Side-chain changes in a nanobody against a UspA domain-containing protein

A proline, placed where a strand gives way to a loop, marks the site on the target, a UspA domain-containing protein from Bacteria candidate phyla. Around it lie leucines, histidines and glutamates, with helices on either side. The binder is a 115-residue nanobody. All structures and outcomes here come from computer prediction, with no laboratory measurement behind them.

Target sequence: MFQKILIANDGSDCAFKALRAAVKLARRSGAELHQLSVEEHLPHYAATVGEVIEKQLEDQRYFEKVAEESKQIAADESVRLTCHILPGHEVETVVRFAEENHFDLLVIGHKGHSKIWPFHMGSTASKIADHVKCSLLIVQ

Starting nanobody: QVQLQESGGGLVQAGGSLRLSCAVSGITFSYAYMYWYRQAPGKQRELVAIIDTIGDTKYADSAKGRFTISRDNTKNTVYLQMDNLKPEDTAVYYCNAYVNLKHYWGQGTQVTVSS

Here is the predicted structure of the unmutated complex.
């Protein structure tokens, strides 16, 4: 049975659905549950320190809200959730984080922020499936 | 405790080269975006170069073709190779790491280019 579970959460409805499944799985198994959110939209060409700080605060507000909601969902099921927020390329960061921290299950939604492809896996989910080395659960 | 320690600054004649280093501790370096900024006397701090977590780079127009940012994840170090230096490059150079929704700054290293 899985002992250390990672859920990737970009704040989308599909990702929160995946989180609820991961929480129930962790509750039944007693596994460690961690969440990773990846900050992809970094200000690469900020002209001033002030512009850098403004973007940082904007992203902080968004991902803190995602993490706060996620922790509440886990707490409602008496599951401890550890949240991580990292900058980077979404697929590469998720795959690397799962491998380097020895997760044995990665849980993802089948779509990110897109809802126009109900019968097809999103491009991010497809790329994660191609590269991840641990077990993968895609929640539909 | 997060620490960024710049080194390699100093005085150099125009046309010369310097290599700056920034050693990073207290974060997982491979997850950080790394930046070099500089601040000349009386001016605002400006971006010089960026290197992301997979090694892709971006440069300010003033640095293109003369400066090269690189990183060594095994040494937790980011570098700035500065070639064909000009008096206009005189500034304090700052290393910056972005990770965990926060920018971490070094104390800076002085670069002075004499004519």
């Amino acid at each position: 049975m899985f002992q250390k579970i990672l859920i990737a959460n970009d704040g989308s409805d599909c990702a929160f659905k995946a989180l609820r499944a991961a929480v129930k799985l962790a509750r039944r198994s007693g596994a460690e549950l961690h969440q990773l959110s990846v900050e992809e939209h970094l200000p690469h060409y900020a002209a001033t320190v002030g512009e850098v700080i403004e973007k940082q605060l904007e992203d902080q507000r968004y991902f803190e809200k995602v993490a706060e909601e996620s922790k509440q969902i886990a707490a409602d099921e008496s599951v401890r959730l550890t949240c991580h927020i990292l900058p980077g390329h979404e697929v590469e960061t998720v795959v690397r984080f799962a491998e380097e921290n020895h997760f044995d299950l990665l849980v993802i939604g089948h779509k990110g922020h897109s809802k126009i492809w109900p019968f097809h896996m999103g491009s991010t989910a497809s790329k994660i499936a191609d590269h991840v080395k641990c077990s993968l659960l895609i929640v539909q | 405790q997060v620490q960024l320690q710049e080194s390699g600054g100093g005085l150099v004649q125009a046309g010369g080269s310097l290599r700056l280093s920034c050693a990073v501790s207290g974060i997982t370096f491979s997850y950080a975006y790394m930046y070099w900024y500089r601040q000349a006397p009386g001016k605002q701090r400006e971006l010089v170069a960026i290197i992301d977590t997979i090694g892709d780079t971006k440069y300010a127009d003033s640095a293109k073709g003369r400066f090269t940012i690189s990183r060594d994840n095994t040494k937790n170090t980011v570098y700035l190779q500065m070639d064909n230096l000009k008096p206009e490059d005189t500034a304090v150079y700052y290393c910056n790491a972005y990770v965990n929704l926060k920018h971490y700054w070094g104390q800076g290293t002085q670069v002075t280019v004499s004519s």

Numbering runs sequentially along each chain and follows no antibody scheme. Each trial alters the current lead, initially the starting nanobody, and is compared with it. Changes are always in the binder and are carried forward only where stated.

Trial 1 combines Y98F and V99L in CDR3. Binder Y98 hydrogen-bonds to target E39 and rests against E39 and P87, while V99 only grazes target L86 and P87. The pair is predicted to be very harmful, and the variant cannot be placed reliably on the target. Phenylalanine lacks the hydroxyl that reaches E39, a plausible cause, although the larger leucine could also contribute.

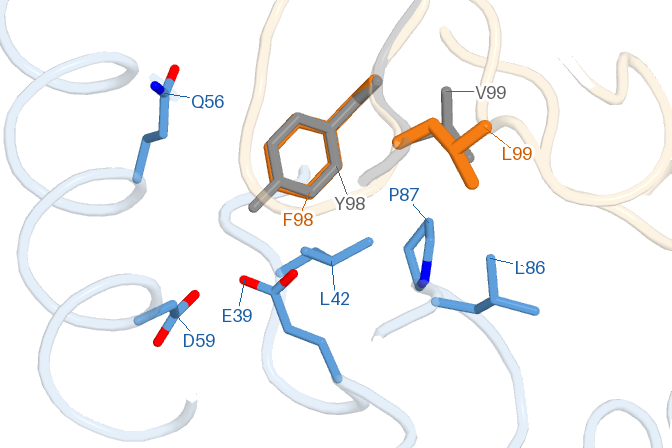
Y98F and V99L near target E39, L86 and P87, laid onto the earlier pose, with old side chains gray, new ones orange and target residues blue. In every panel, a dashed line is a polar contact in that particular model; the discussion ignores those that don't recur across predictions.

Trial 2 makes T53R in CDR2, where the threonine lightly touches target P87, G88 and R96. Predicted binding is greatly reduced, with no dependable pose. A long, positive side chain probably fits poorly in this space, particularly beside the like charge of target R96.

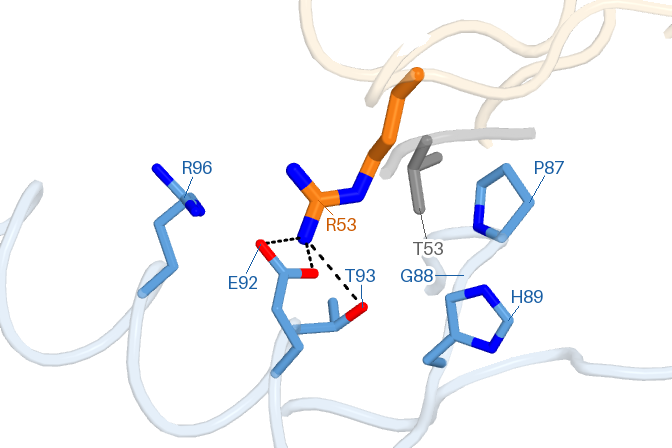
T53R with target P87, G88, E92 and R96.

Trial 3 makes L101I in CDR3, replacing a leucine that lies against target Q60 and I85. The change is predicted to be harmless but brings no clear gain, and it is not kept. Isoleucine retains those neighbours and also reaches target E64, suggesting that either aliphatic shape suits this spot between helix and strand.

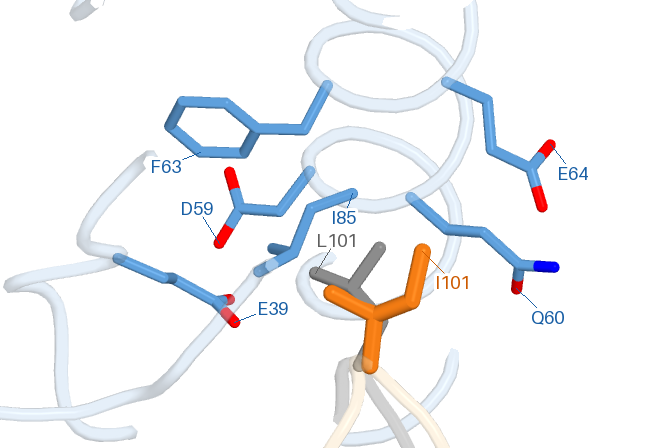
L101I with target Q60, E64 and I85.

Trial 4 pairs Y33H in CDR1 with I54H in CDR2. Binder Y33 covers target L42, P87 and G88, and I54 leans on target H89 and E92. Predicted binding is reduced, and the model settles on no reliable arrangement. Both histidines are more polar than the residues they replace, so either may supply less of the nonpolar surface this patch seems to favor.

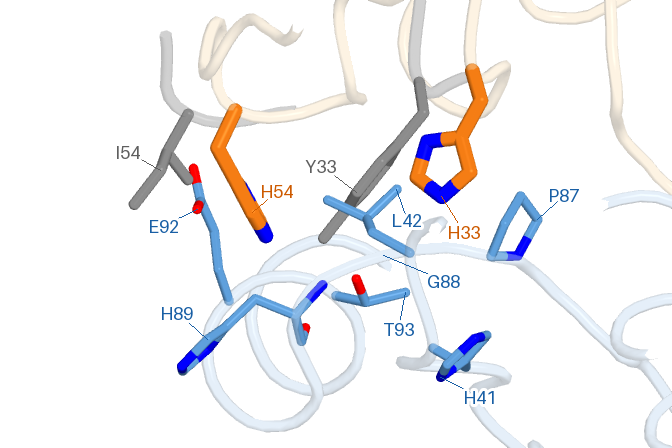
Y33H and I54H with target L42, P87, G88, H89 and E92.

Trial 5 joins K58M in CDR2 to Y98V. The lysine just brushes target Y45, whereas the tyrosine engages target E39 and P87. Together they are predicted to be very harmful, leaving the pose uncertain. Valine offers neither a ring for the proline nor a hydroxyl for the glutamate, making it the likelier culprit, though K58M is not tested separately.

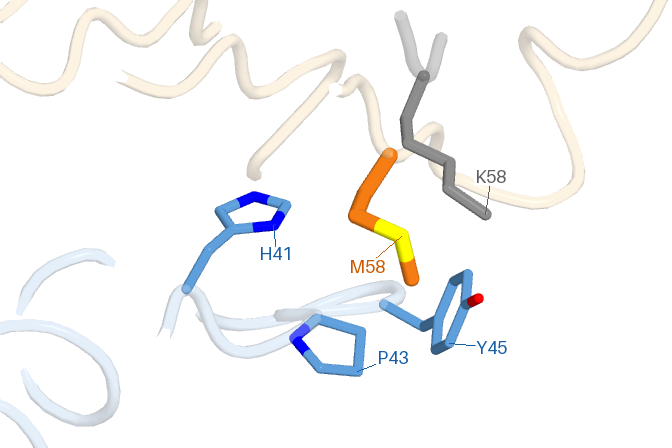
K58M with target H41, P43 and Y45.

Trial 6 introduces Y31T in CDR1 and V99N. Binder Y31 sits against target L86, R96 and F97 and hydrogen-bonds to target E100 and N101; V99 has only marginal contact with target L86 and P87. Predicted binding is sharply reduced, and no trustworthy complex emerges. Threonine is probably too short to fill the space left by the ring, and the polar asparagine may separately disturb CDR3.

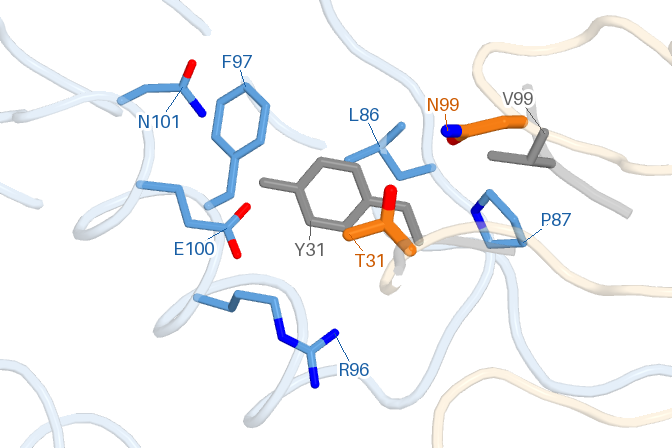
Y31T and V99N with target L86, P87, R96, F97, E100 and N101.

Trial 7 makes Y59L, at a CDR2 position with no consistent target contact. Predicted binding is essentially unchanged, and the current lead stays. The leucine also makes no lasting contact, which probably explains the indifference.

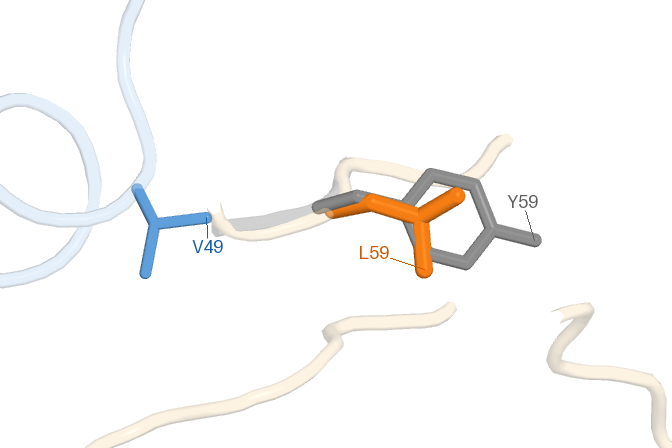
Y59L and target V49, with the old binder laid onto the new pose.

Trial 8 combines Y31F with N100Y in CDR3. Binder Y31 has both its ring contacts and its hydrogen bonds to target E100 and N101, while N100 only skims target I85 and L86. Predicted binding is greatly improved, and both changes enter the current lead. Binder F31 lies against target L86, R96, F97 and E100 without the old hydrogen bonds, Y100 settles onto target L86, and binder S30 gains a hydrogen bond to target R96. Fuller aromatic cover of the leucine is a likely reason, but the gain cannot be divided between the changes.

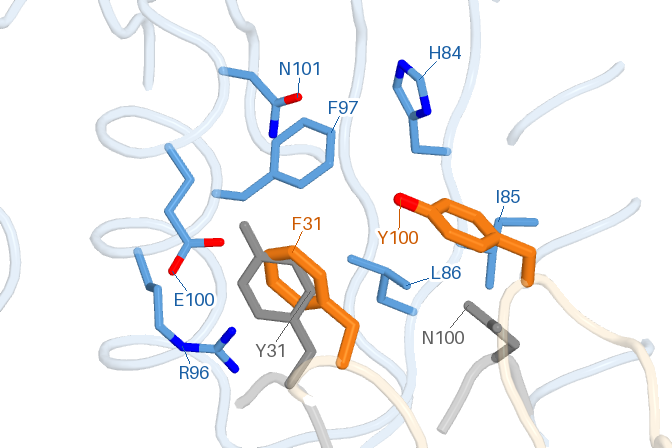
Y31F and N100Y with target I85, L86, R96, F97 and E100.

Trial 9 applies Y33I and Y98W. In the current lead, Y33 contacts target L42, P87 and G88, and Y98 meets target E39, Q56 and P87, hydrogen-bonding to E39. The combination is predicted to be strongly harmful, with no well-defined placement. Both new residues are hydrophobic, so the surface around the proline appears to need particular shapes or polar groups as well.

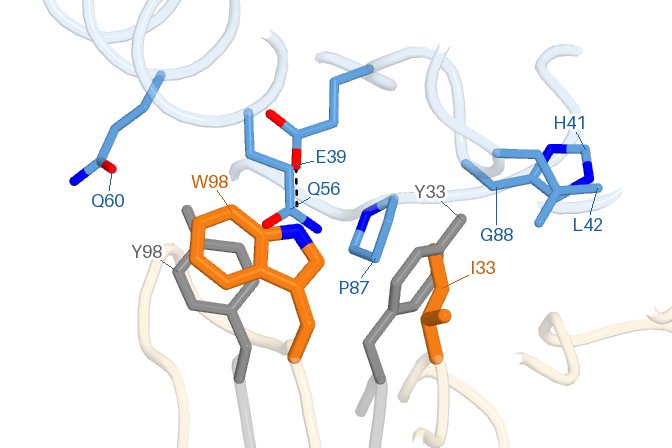
Y33I and Y98W with target E39, L42, Q56, P87 and G88.

Trial 10 couples D56F in CDR2 with the reversal Y100N. Binder D56 is in faint contact with target H89, and Y100 rests on target L86. Predicted binding is reduced. Binder F56 now lies against H89, and N100 forms a backbone-to-backbone hydrogen bond with target I85. These additions may fail to repay the loss of the ring over L86, though removing the aspartate could also be costly.

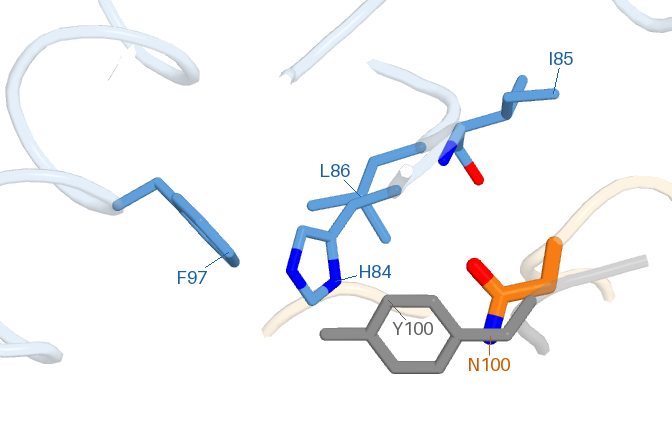
Y100N with target H84, I85, L86 and F97.

Trial 11 makes T28S in CDR1 together with L101I. The threonine has no persistent target contact, and the leucine adjoins target Q60 and I85. The pair is predicted to be helpful and is carried forward. Binder S28 remains free of steady contacts, while I101 again adds target E64. Elsewhere, binder K58 hydrogen-bonds to the backbone of target P43, and binder Y100 reaches target H84. Since L101I alone was neutral in an earlier background, a subtle adjustment of the loops is possible, but contacts at the changed positions do not explain the gain.

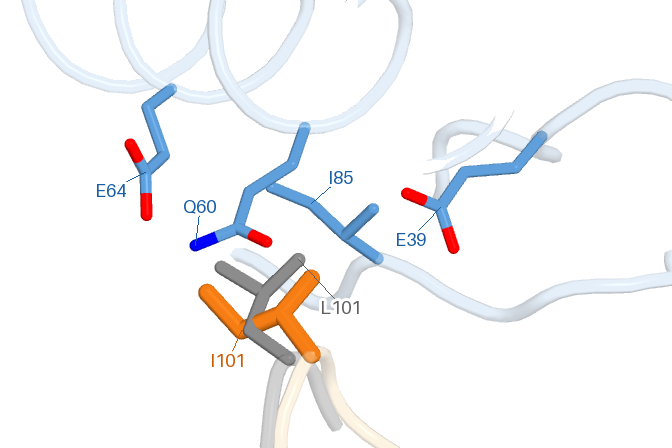
L101I with target E39, Q60, E64 and I85.

Trial 12 pairs Y33G with Y100F. Binder Y33 spans target L42, P87 and G88, and Y100 lies along target H84 and L86. Predicted binding is reduced by a wide margin. Binder G33 scarcely reaches target H41 and P87, while F100 keeps the old contacts and adds target F97. Target H41 also gains a hydrogen bond from binder Y35 and contact with binder D52. The missing ring at position 33 is the more probable cause, as the other position loses no neighbours.

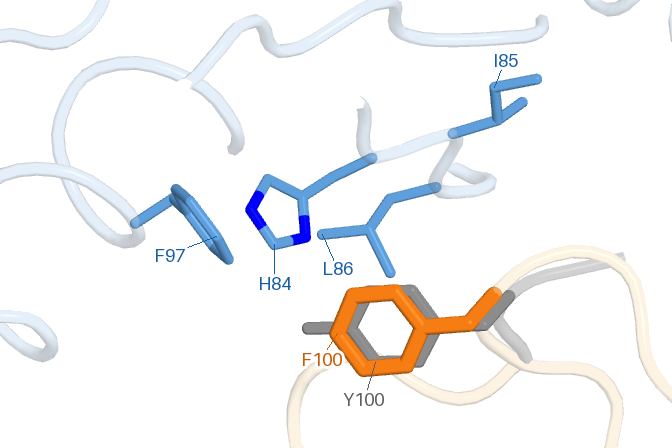
Y100F with target H84, I85, L86 and F97.

Trial 13 combines I50Y in CDR2 with Y98H. The isoleucine nestles against target L42 and V52, and the tyrosine contacts target E39, Q56 and P87. These changes are predicted to be very harmful, and the binder's position becomes uncertain. Histidine can donate a hydrogen bond but may be too short to reach E39, while the added bulk at position 50 may crowd its neighbours.

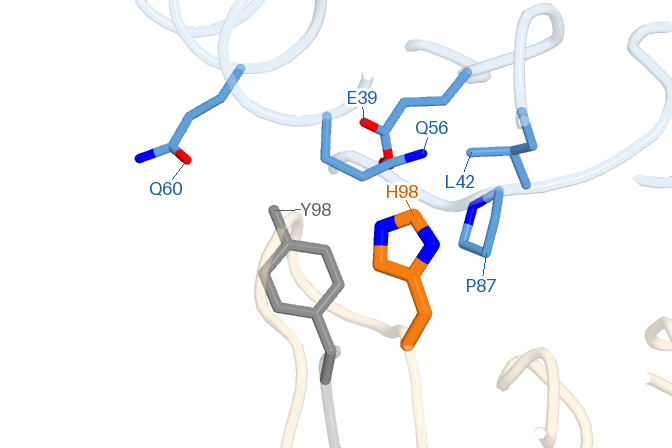
Y98H with target E39, L42, Q56 and P87.

Trial 14 makes Y33Q and Y98R, replacing the tyrosine that covers target L42, P87 and G88 and the one that meets target E39, Q56 and P87. Predicted binding is again greatly reduced, without a credible pose. Arginine could in principle pair with E39, but two flexible polar chains are probably poor substitutes for rings around the proline.

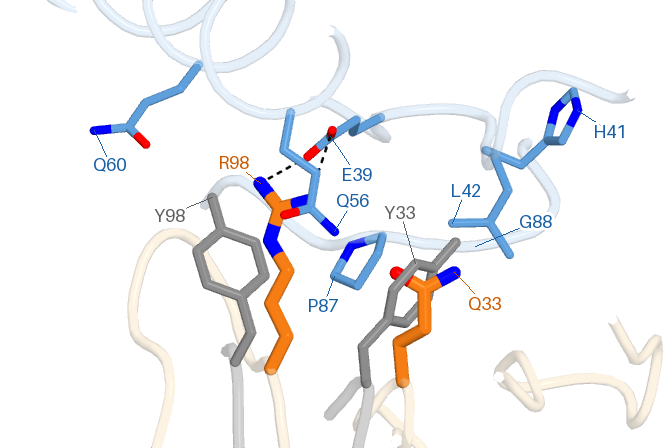
Y33Q and Y98R with target E39, L42, Q56, P87 and G88.

Trial 15 makes H103N in CDR3, where the histidine only glances off target Q56. The change is predicted to be helpful and joins the current lead. Binder N103 hydrogen-bonds to Q56, and the pose shifts. Binder Y33, Y35 and Y37 gain contact with target P43, V52 and V49, respectively. Binder Y35 loses its hydrogen bond to Q56, L47 leaves target V49, and I50 leaves target L42. The compact amide seems a better partner for the glutamine, although the repositioning may supply part of the benefit.

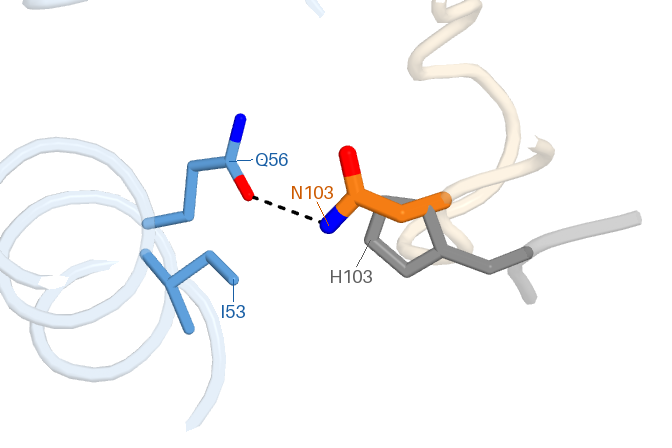
H103N with target I53 and Q56.

Trial 16 introduces S30N and Y35W in CDR1. Binder S30 hydrogen-bonds to target R96 through both side chain and backbone, and Y35 abuts target V52. The pair is predicted to be severely harmful. Binder N30 retains only the backbone bond, while W35 still touches V52. Binder I50 and K58 gain contact with target H44, and T53 forms a backbone hydrogen bond to R96. However, binder Y33 loses contact with target P43 and its hydrogen bonds to the backbone of target L42 and G88. The larger tryptophan may displace Y33, though the weakened link from position 30 could matter too.

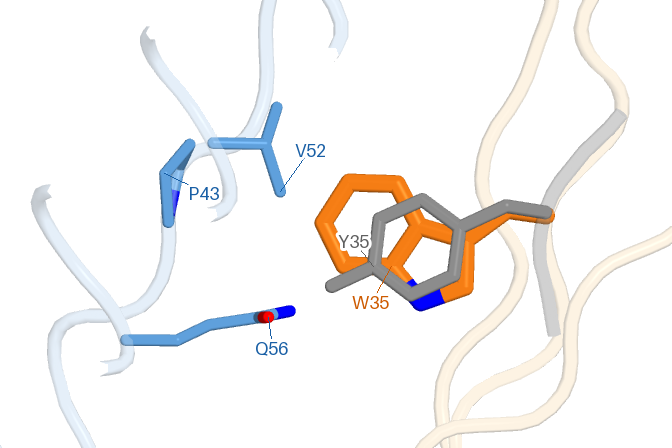
Y35W with target P43, V52 and Q56.

The best design overall comes from trial 15 and carries T28S, Y31F, N100Y, L101I and H103N. Its interface is modelled with confidence, and its predicted binding is greatly improved over the start.

Final nanobody: QVQLQESGGGLVQAGGSLRLSCAVSGISFSFAYMYWYRQAPGKQRELVAIIDTIGDTKYADSAKGRFTISRDNTKNTVYLQMDNLKPEDTAVYYCNAYVYIKNYWGQGTQVTVSS

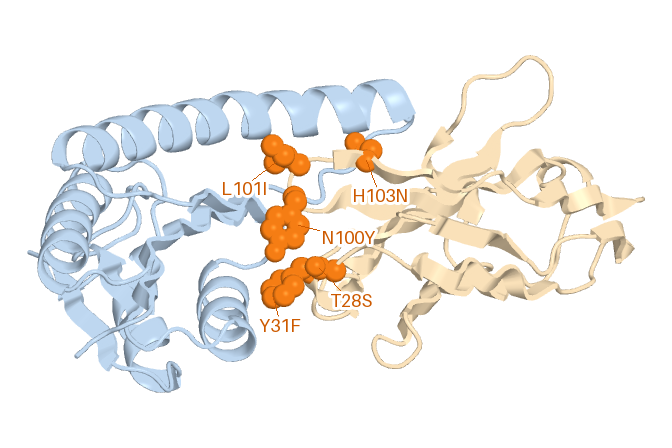
The final complex, with the target pale blue, the binder pale orange and side chains that differ from the start as orange spheres.

For this target, the predictions favor tyrosines at binder positions 33 and 98. Their rings flank target P87 and L42, with Y33 hydrogen-bonding to the loop backbone and Y98 to target E39. Every variant replacing either fares worse, although each also carries a second change. Aromatic residues at binder 31 and 100 are favored over target L86, and position 31 can do without a hydroxyl. Binder 101 accepts leucine or isoleucine near target Q60 and I85.

Around this core, the predictions favor small polar partners: binder S30 for target R96 and N103 for target Q56. Binder D52 and I54 meet target H89, while framework residues Y37, R45 and W105 surround target V49. The changes to avoid are arginine at binder 53 and, less certainly because they come only in pairs, a short side chain at 31 or larger ones at 30, 35, 50 and 99. Extra contacts are not expected to help when they come at the expense of the rings around the target's proline.